# Side-chain swaps in an antibody Fv against a PPM-type phosphatase

The binder covered a largely helical surface, bordered by loops, on a PPM-type phosphatase domain-containing protein from Bacteroidota. This surface mixed acidic and basic side chains with aliphatic and aromatic ones.

Target sequence, possibly a single domain of the protein: MISYADAPITFYMYSDGYQDQLGGPMDKKFMRRRFKELLFDIHQEPMSYQYHILEKTLREWMDGRKQLDDILIIGMRLD

Starting antibody Fv: VH: QVQLQQSGADLVRPGASVKLSCTASGFTLTFLPLHWVKQRPEQGLEWIGRILVDISYTKYAPKFQDKATLTADTSSNTAYLQLSSLTSEDTAVYYCGRRVDYSSWGQGTTLTVSS VL: DIVMTQSQKLMSTSVGDRVSITCKASQIVGNWVAWYQQKPGQSPKPLIYLASSRLTGVPDRFTGSGSGTDFTLTINNVQSDDLADYFCLQAKSTPDTFGAGTKLELK

Binder residues are marked HC (heavy chain) or LC (light chain) and numbered sequentially along each chain; unmarked residues belong to the target. Each candidate was compared with the incumbent, the best design up to that point. All structures and outcomes were computed, and none was confirmed by experiment.

## LC S93→T

LC S93→T left the modelled likelihood of binding about the same. Neither serine nor threonine held a steady target contact from this CDR-L3 position, so the added methyl group apparently had nothing to engage. The starting design remained the incumbent.

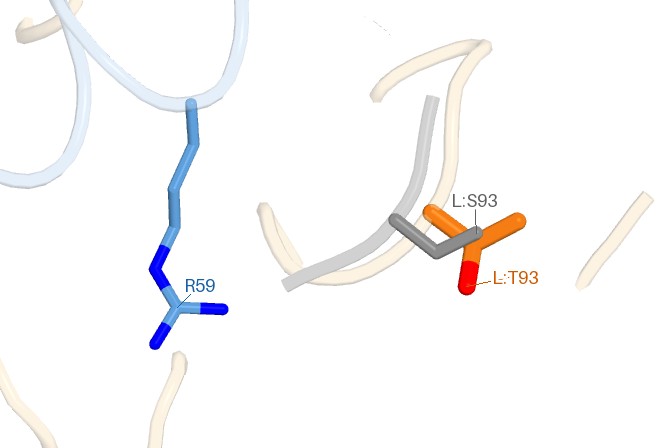
LC S93→T near target R59, with the old side chain in gray, the new one in orange and the target in blue. Here and below, any dashes link polar atoms that lie close in one sampled model; the text follows the consensus of the predictions, so the two can differ.

## HC Y57→N

With HC Y57→N, the candidate was about as likely to bind, by the model, and was not kept. The CDR-H2 tyrosine had rested against the target loop at G24 and P25, whereas the smaller asparagine reached only P25. Elsewhere, HC R99 gained contact with I53. The ring seemed dispensable in this background.

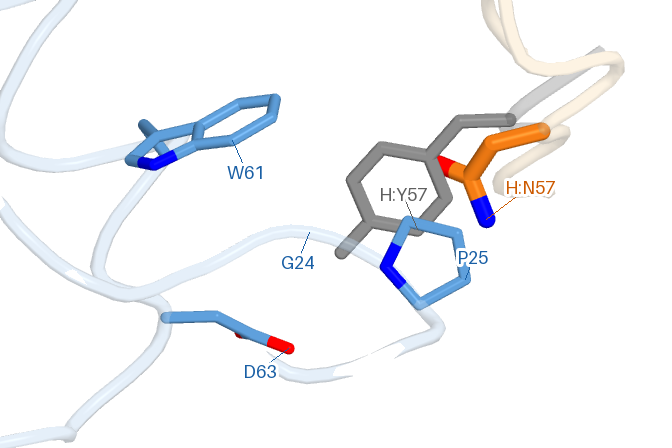
HC Y57→N with target G24, P25, W61 and D63.

## HC Y57→E

The model saw little difference with HC Y57→E. Glutamate likewise kept P25 and lost G24, while HC V100 picked up T57. This position evidently tolerated even a negative charge, but the incumbent stood.

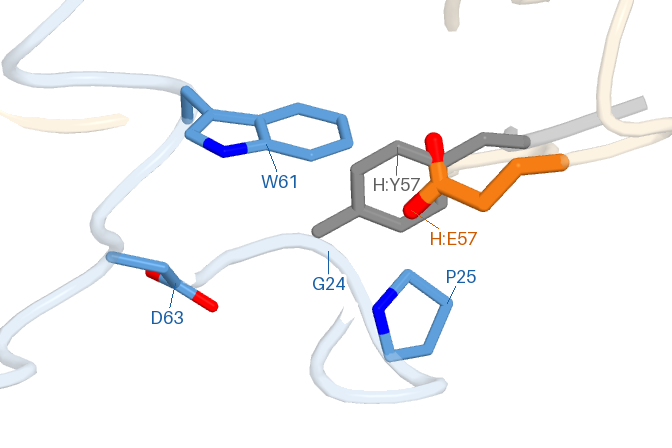
HC Y57→E with target G24, P25, W61 and D63.

## HC D54→P + HC K59→R

Together, HC D54→P + HC K59→R had no clear effect on predicted binding. In CDR-H2, proline gave up the aspartate's salt bridge to R34, while arginine preserved the lysine's bridge to D63. HC F31 traded R33 and E37 for F30 and W61, HC L32 reached I53, and HC L52 lost W61. These gains and losses may have balanced, and neither swap was retained.

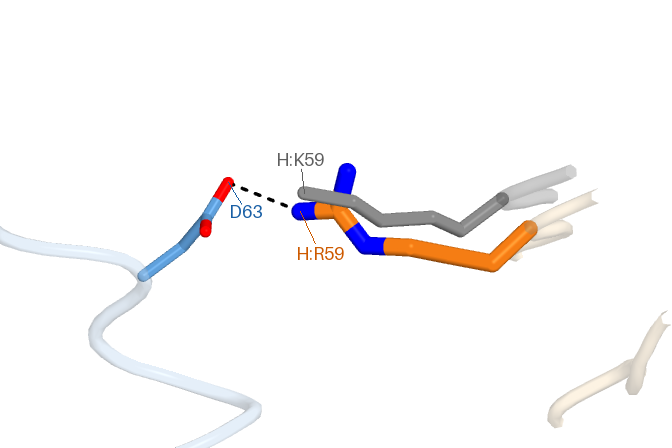
HC K59→R with target D63.

## LC D96→R

LC D96→R was about as likely to bind as the incumbent, by the model, and was set aside. The CDR-L3 aspartate had paired with K56 while lying close to the like charge of E60. Arginine instead hydrogen-bonded to Q44 in a different binding pose, so the result said little about charge preference at the original site.

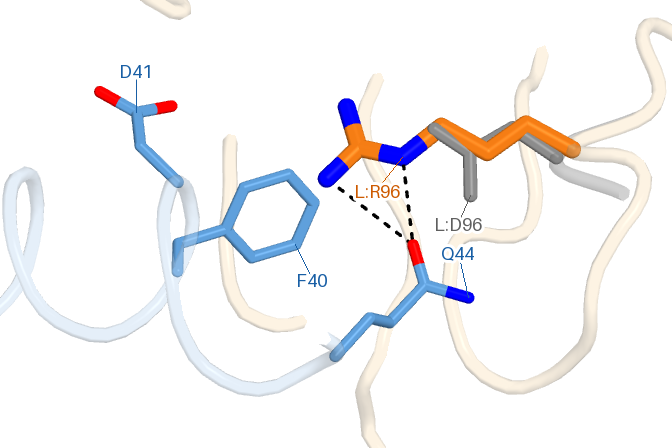
LC D96→R with target F40, D41 and Q44, the old binder superimposed on the new pose.

## HC D54→G

Predicted binding held level after HC D54→G, and the incumbent stayed. Glycine removed the R34 salt bridge and made no steady contact. HC F31 moved from R33 and E37 toward F30, T57 and W61, and HC L52 lost W61. The bridge was therefore probably not essential.

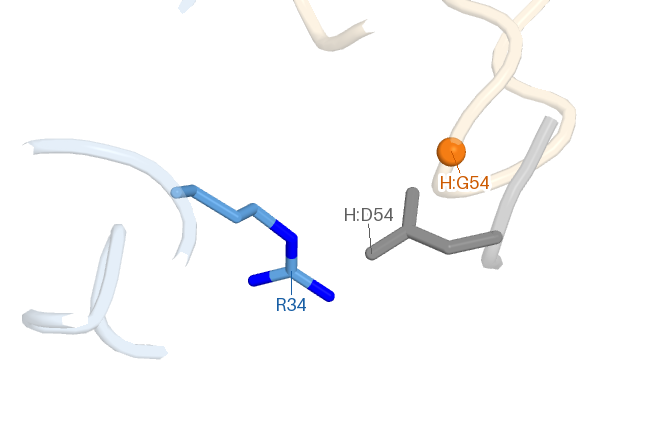
HC D54→G with target R34.

## HC D54→N

HC D54→N left the model's assessment essentially unchanged and was not adopted. Asparagine, similar in shape to aspartate but uncharged, only grazed R34 and E37. Contacts of HC F31 with R33, HC L52 with W61 and HC D101 with I53 also lapsed. Again, the negative charge appeared expendable.

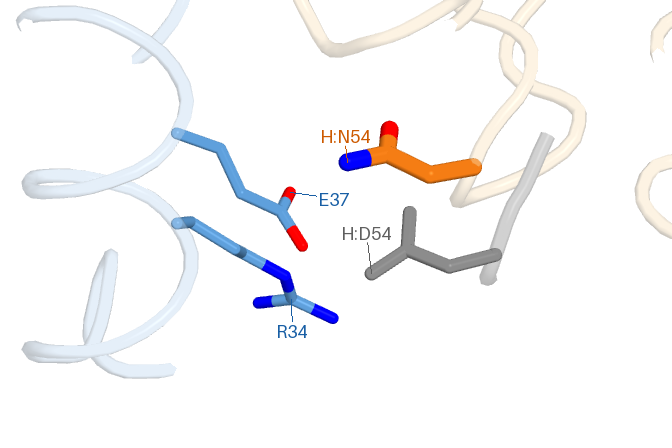
HC D54→N with target R34 and E37.

## HC I55→Y + LC W32→Y

HC I55→Y + LC W32→Y made the candidate more likely to bind, by the model, and it became the incumbent. In CDR-H2, tyrosine kept the isoleucine's contacts with P25 and W61 and extended to K28 and R34, whose long side chains can lie along an aromatic ring. In CDR-L1, tryptophan had covered H52, E55, K56 and R59, but the smaller tyrosine only brushed E55 and R59. HC V100 also gained T57. The broader reach of HC Y55 was a plausible explanation, although neither swap was tested alone.

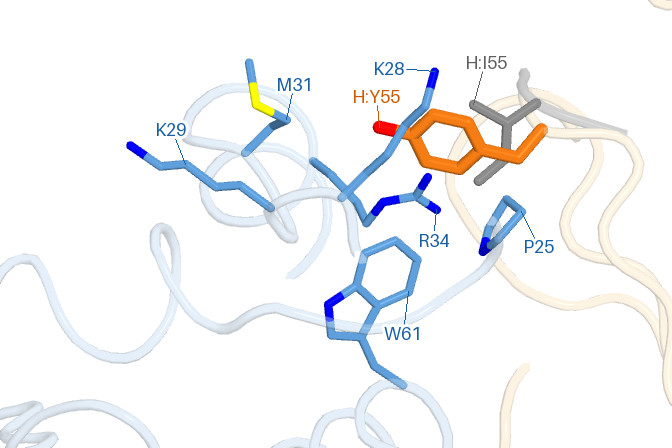
HC I55→Y with target P25, K28, K29, M31, R34 and W61.

## HC Y57→F + LC Y49→E

The candidate carrying HC Y57→F + LC Y49→E was less likely to bind, by the model, and was discarded. No reliable pose emerged, so its contacts could not be read. HC Y57 had lain against G24 and P25. The framework residue LC Y49 had hydrogen-bonded to S48 and the backbone of target Y49, while resting against both residues and H52. Exchanging that ring for a flexible acid may have been costly, but the accompanying loss of the HC Y57 hydroxyl could not be excluded.

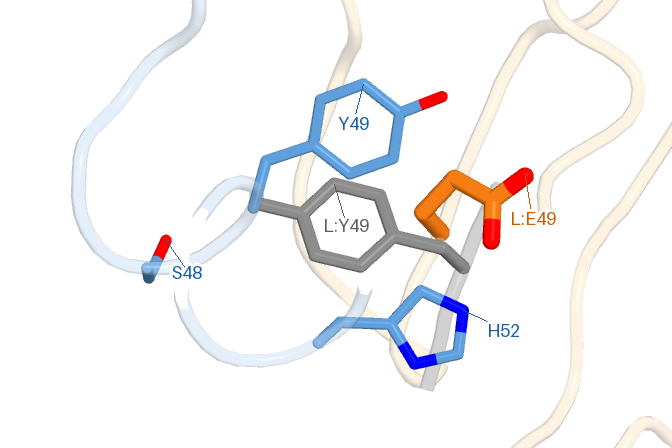
LC Y49→E with target S48, Y49 and H52.

## HC D101→E + LC D96→V

After HC D101→E + LC D96→V, binding was far less likely, by the model, and the incumbent was retained. Here too the pose was too uncertain to interpret. HC D101, in CDR-H3, had hydrogen-bonded to target Y49 and fitted against it and I53, a geometry that the longer glutamate might disturb. At LC 96, valine could not reproduce the salt bridge to K56. Either swap, or both, could have been responsible.

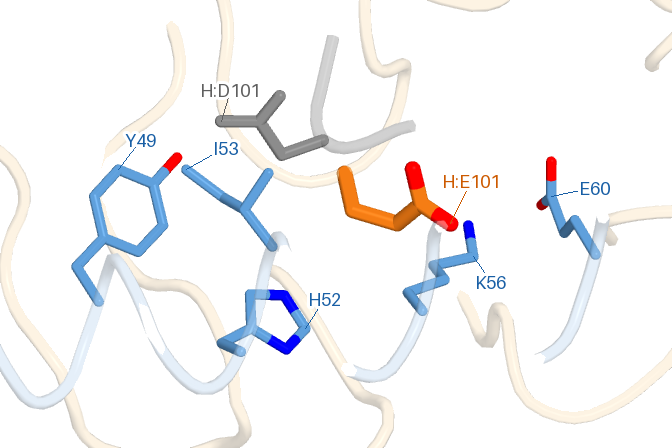
HC D101→E with target Y49, H52, I53, K56 and E60, the variant superimposed on the earlier design's pose.

## HC D54→F

By the model, HC D54→F was more likely to bind, and it was carried forward. Phenylalanine exchanged the R34 salt bridge for contact with M31, whose flexible, nonpolar side chain suits an aromatic partner. HC Y55 gained a hydrogen bond to the F30 backbone but lost P25, and HC L32 lost L38. Since proline, glycine and asparagine had brought no gain, new hydrophobic contact was a likelier cause than removal of the charge, though those candidates had lacked HC Y55.

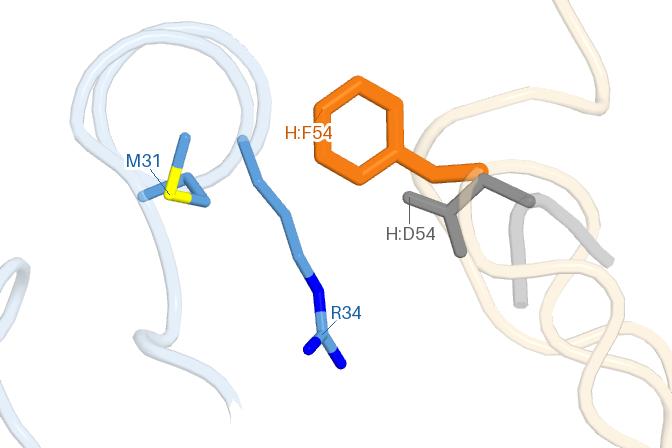
HC D54→F with target M31 and R34.

## HC V100→Y

HC V100→Y lowered the modelled likelihood of binding and was dropped. The CDR-H3 valine had sat against I53, K56 and T57, with a backbone hydrogen bond to K56. Tyrosine touched the same residues, reached E60 and hydrogen-bonded to T57, but the pose shifted. HC F31 lost R33, HC L32 lost D41 and HC L52 lost W61, despite gains at F30, L38 and I53. The ring was probably too bulky to fit without displacing its neighbours.

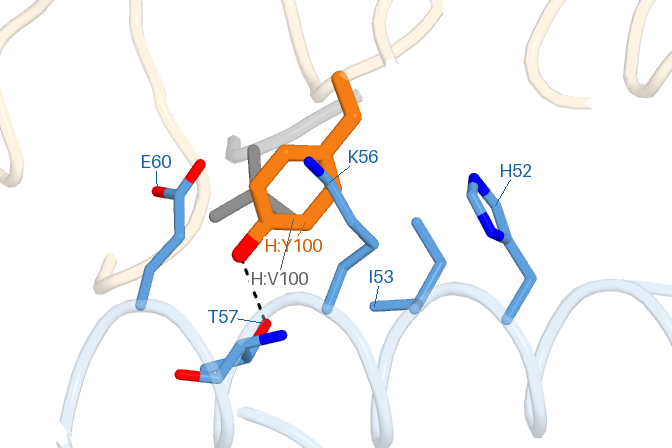
HC V100→Y with target H52, I53, K56, T57 and E60.

## HC K59→Y

With HC K59→Y, the model judged binding more likely, giving a new incumbent. By this stage the lysine had no steady target contact, whereas tyrosine lay against P25, a favourable pairing of aromatic and proline rings. HC R50 also formed a salt bridge with E60, HC L32 regained L38, and HC L52 reached R34. HC Y55 relinquished R34 and the F30 backbone. The benefit may have come from both the proline contact and these rearrangements.

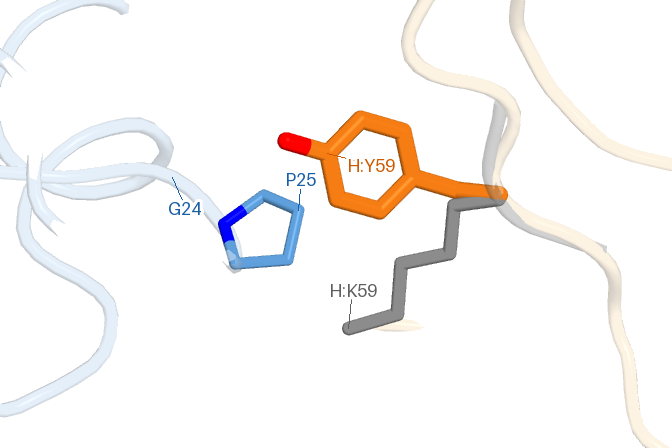
HC K59→Y with target G24 and P25.

## HC Y57→F + LC L55→F

HC Y57→F + LC L55→F was far less likely to bind, by the model, and neither swap was kept. HC F57 preserved the tyrosine's contacts, now G24, P25, M26 and W61, and LC F55 in CDR-L2 met target Y49 as leucine had. HC R99 lost I42 and I53 but gained hydrogen bonds to target Y49 and the D41 backbone, while the HC F31 backbone bonded to R34. These modest changes did not explain so large a decline, and the two swaps could not be separated.

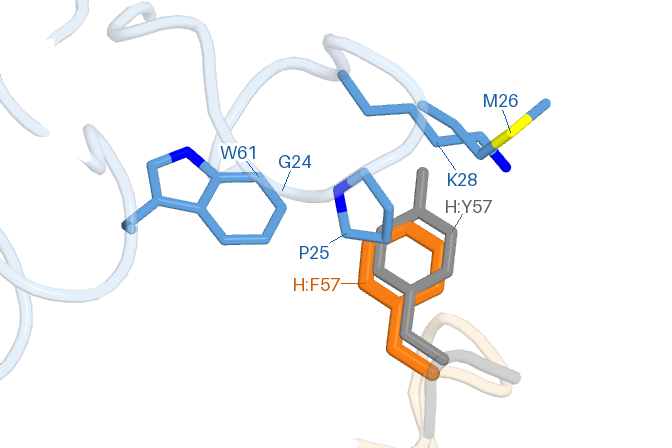
HC Y57→F with target G24, P25, M26, K28 and W61.

## LC S93→T

In this background, LC S93→T made no appreciable difference to predicted binding. Serine had only skimmed R59, and threonine held no steady contact, consistent with a peripheral position. The incumbent was unchanged.

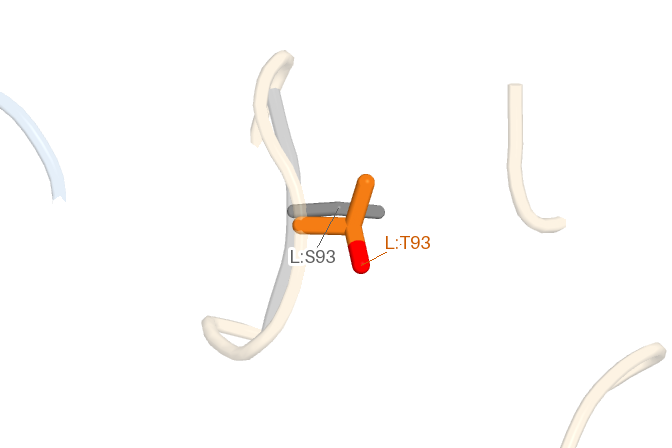
LC S93→T, with no target residue close enough to be drawn.

## The resulting design

The best design carried HC D54→F + HC I55→Y + HC K59→Y + LC W32→Y. It was far more likely to bind than the starting Fv, by the model, although confidence in its interface was moderate.

Its sequence: VH: QVQLQQSGADLVRPGASVKLSCTASGFTLTFLPLHWVKQRPEQGLEWIGRILVFYSYTYYAPKFQDKATLTADTSSNTAYLQLSSLTSEDTAVYYCGRRVDYSSWGQGTTLTVSS VL: DIVMTQSQKLMSTSVGDRVSITCKASQIVGNYVAWYQQKPGQSPKPLIYLASSRLTGVPDRFTGSGSGTDFTLTINNVQSDDLADYFCLQAKSTPDTFGAGTKLELK

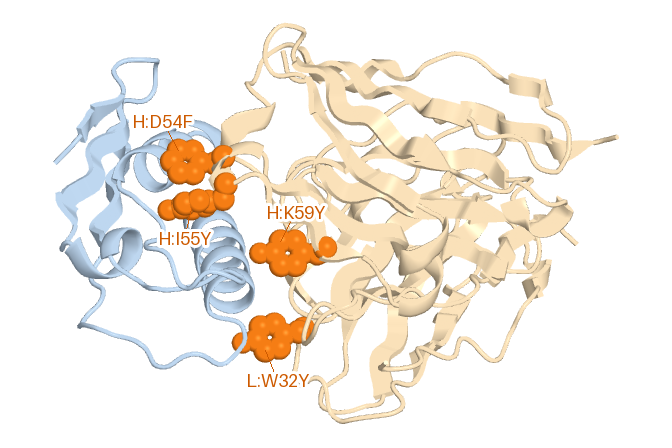
The final complex, with the target in pale blue, the binder in pale orange and side chains differing from the start as orange spheres.

## What the predictions favored

The predictions favored aromatic CDR-H2 side chains along the target's loop: HC F54 at M31 and R34, HC Y55 at K28 and W61, and HC Y59 at P25. HC Y57 lay alongside them, though polar replacements had been tolerated early on.

Along the helices, the favored design kept compact HC V100 at I53 and T57, and hydrophobic HC F31 and HC L32 over the stretch from R33 to D41. Target Y49 was surrounded by hydrogen-bonding HC D101 and LC Y49 and aliphatic LC L55. Charges were complementary: HC R98 met D41, HC R99 met D41 and E45, HC R50 met E60, and LC D96 met K56. Most of these roles were inferred from contacts alone.

The predictions disfavored a bulky ring at HC 100. They also argued for caution around target Y49, since every paired swap that altered one of those surrounding residues fared worse, although each included a second change that may have contributed.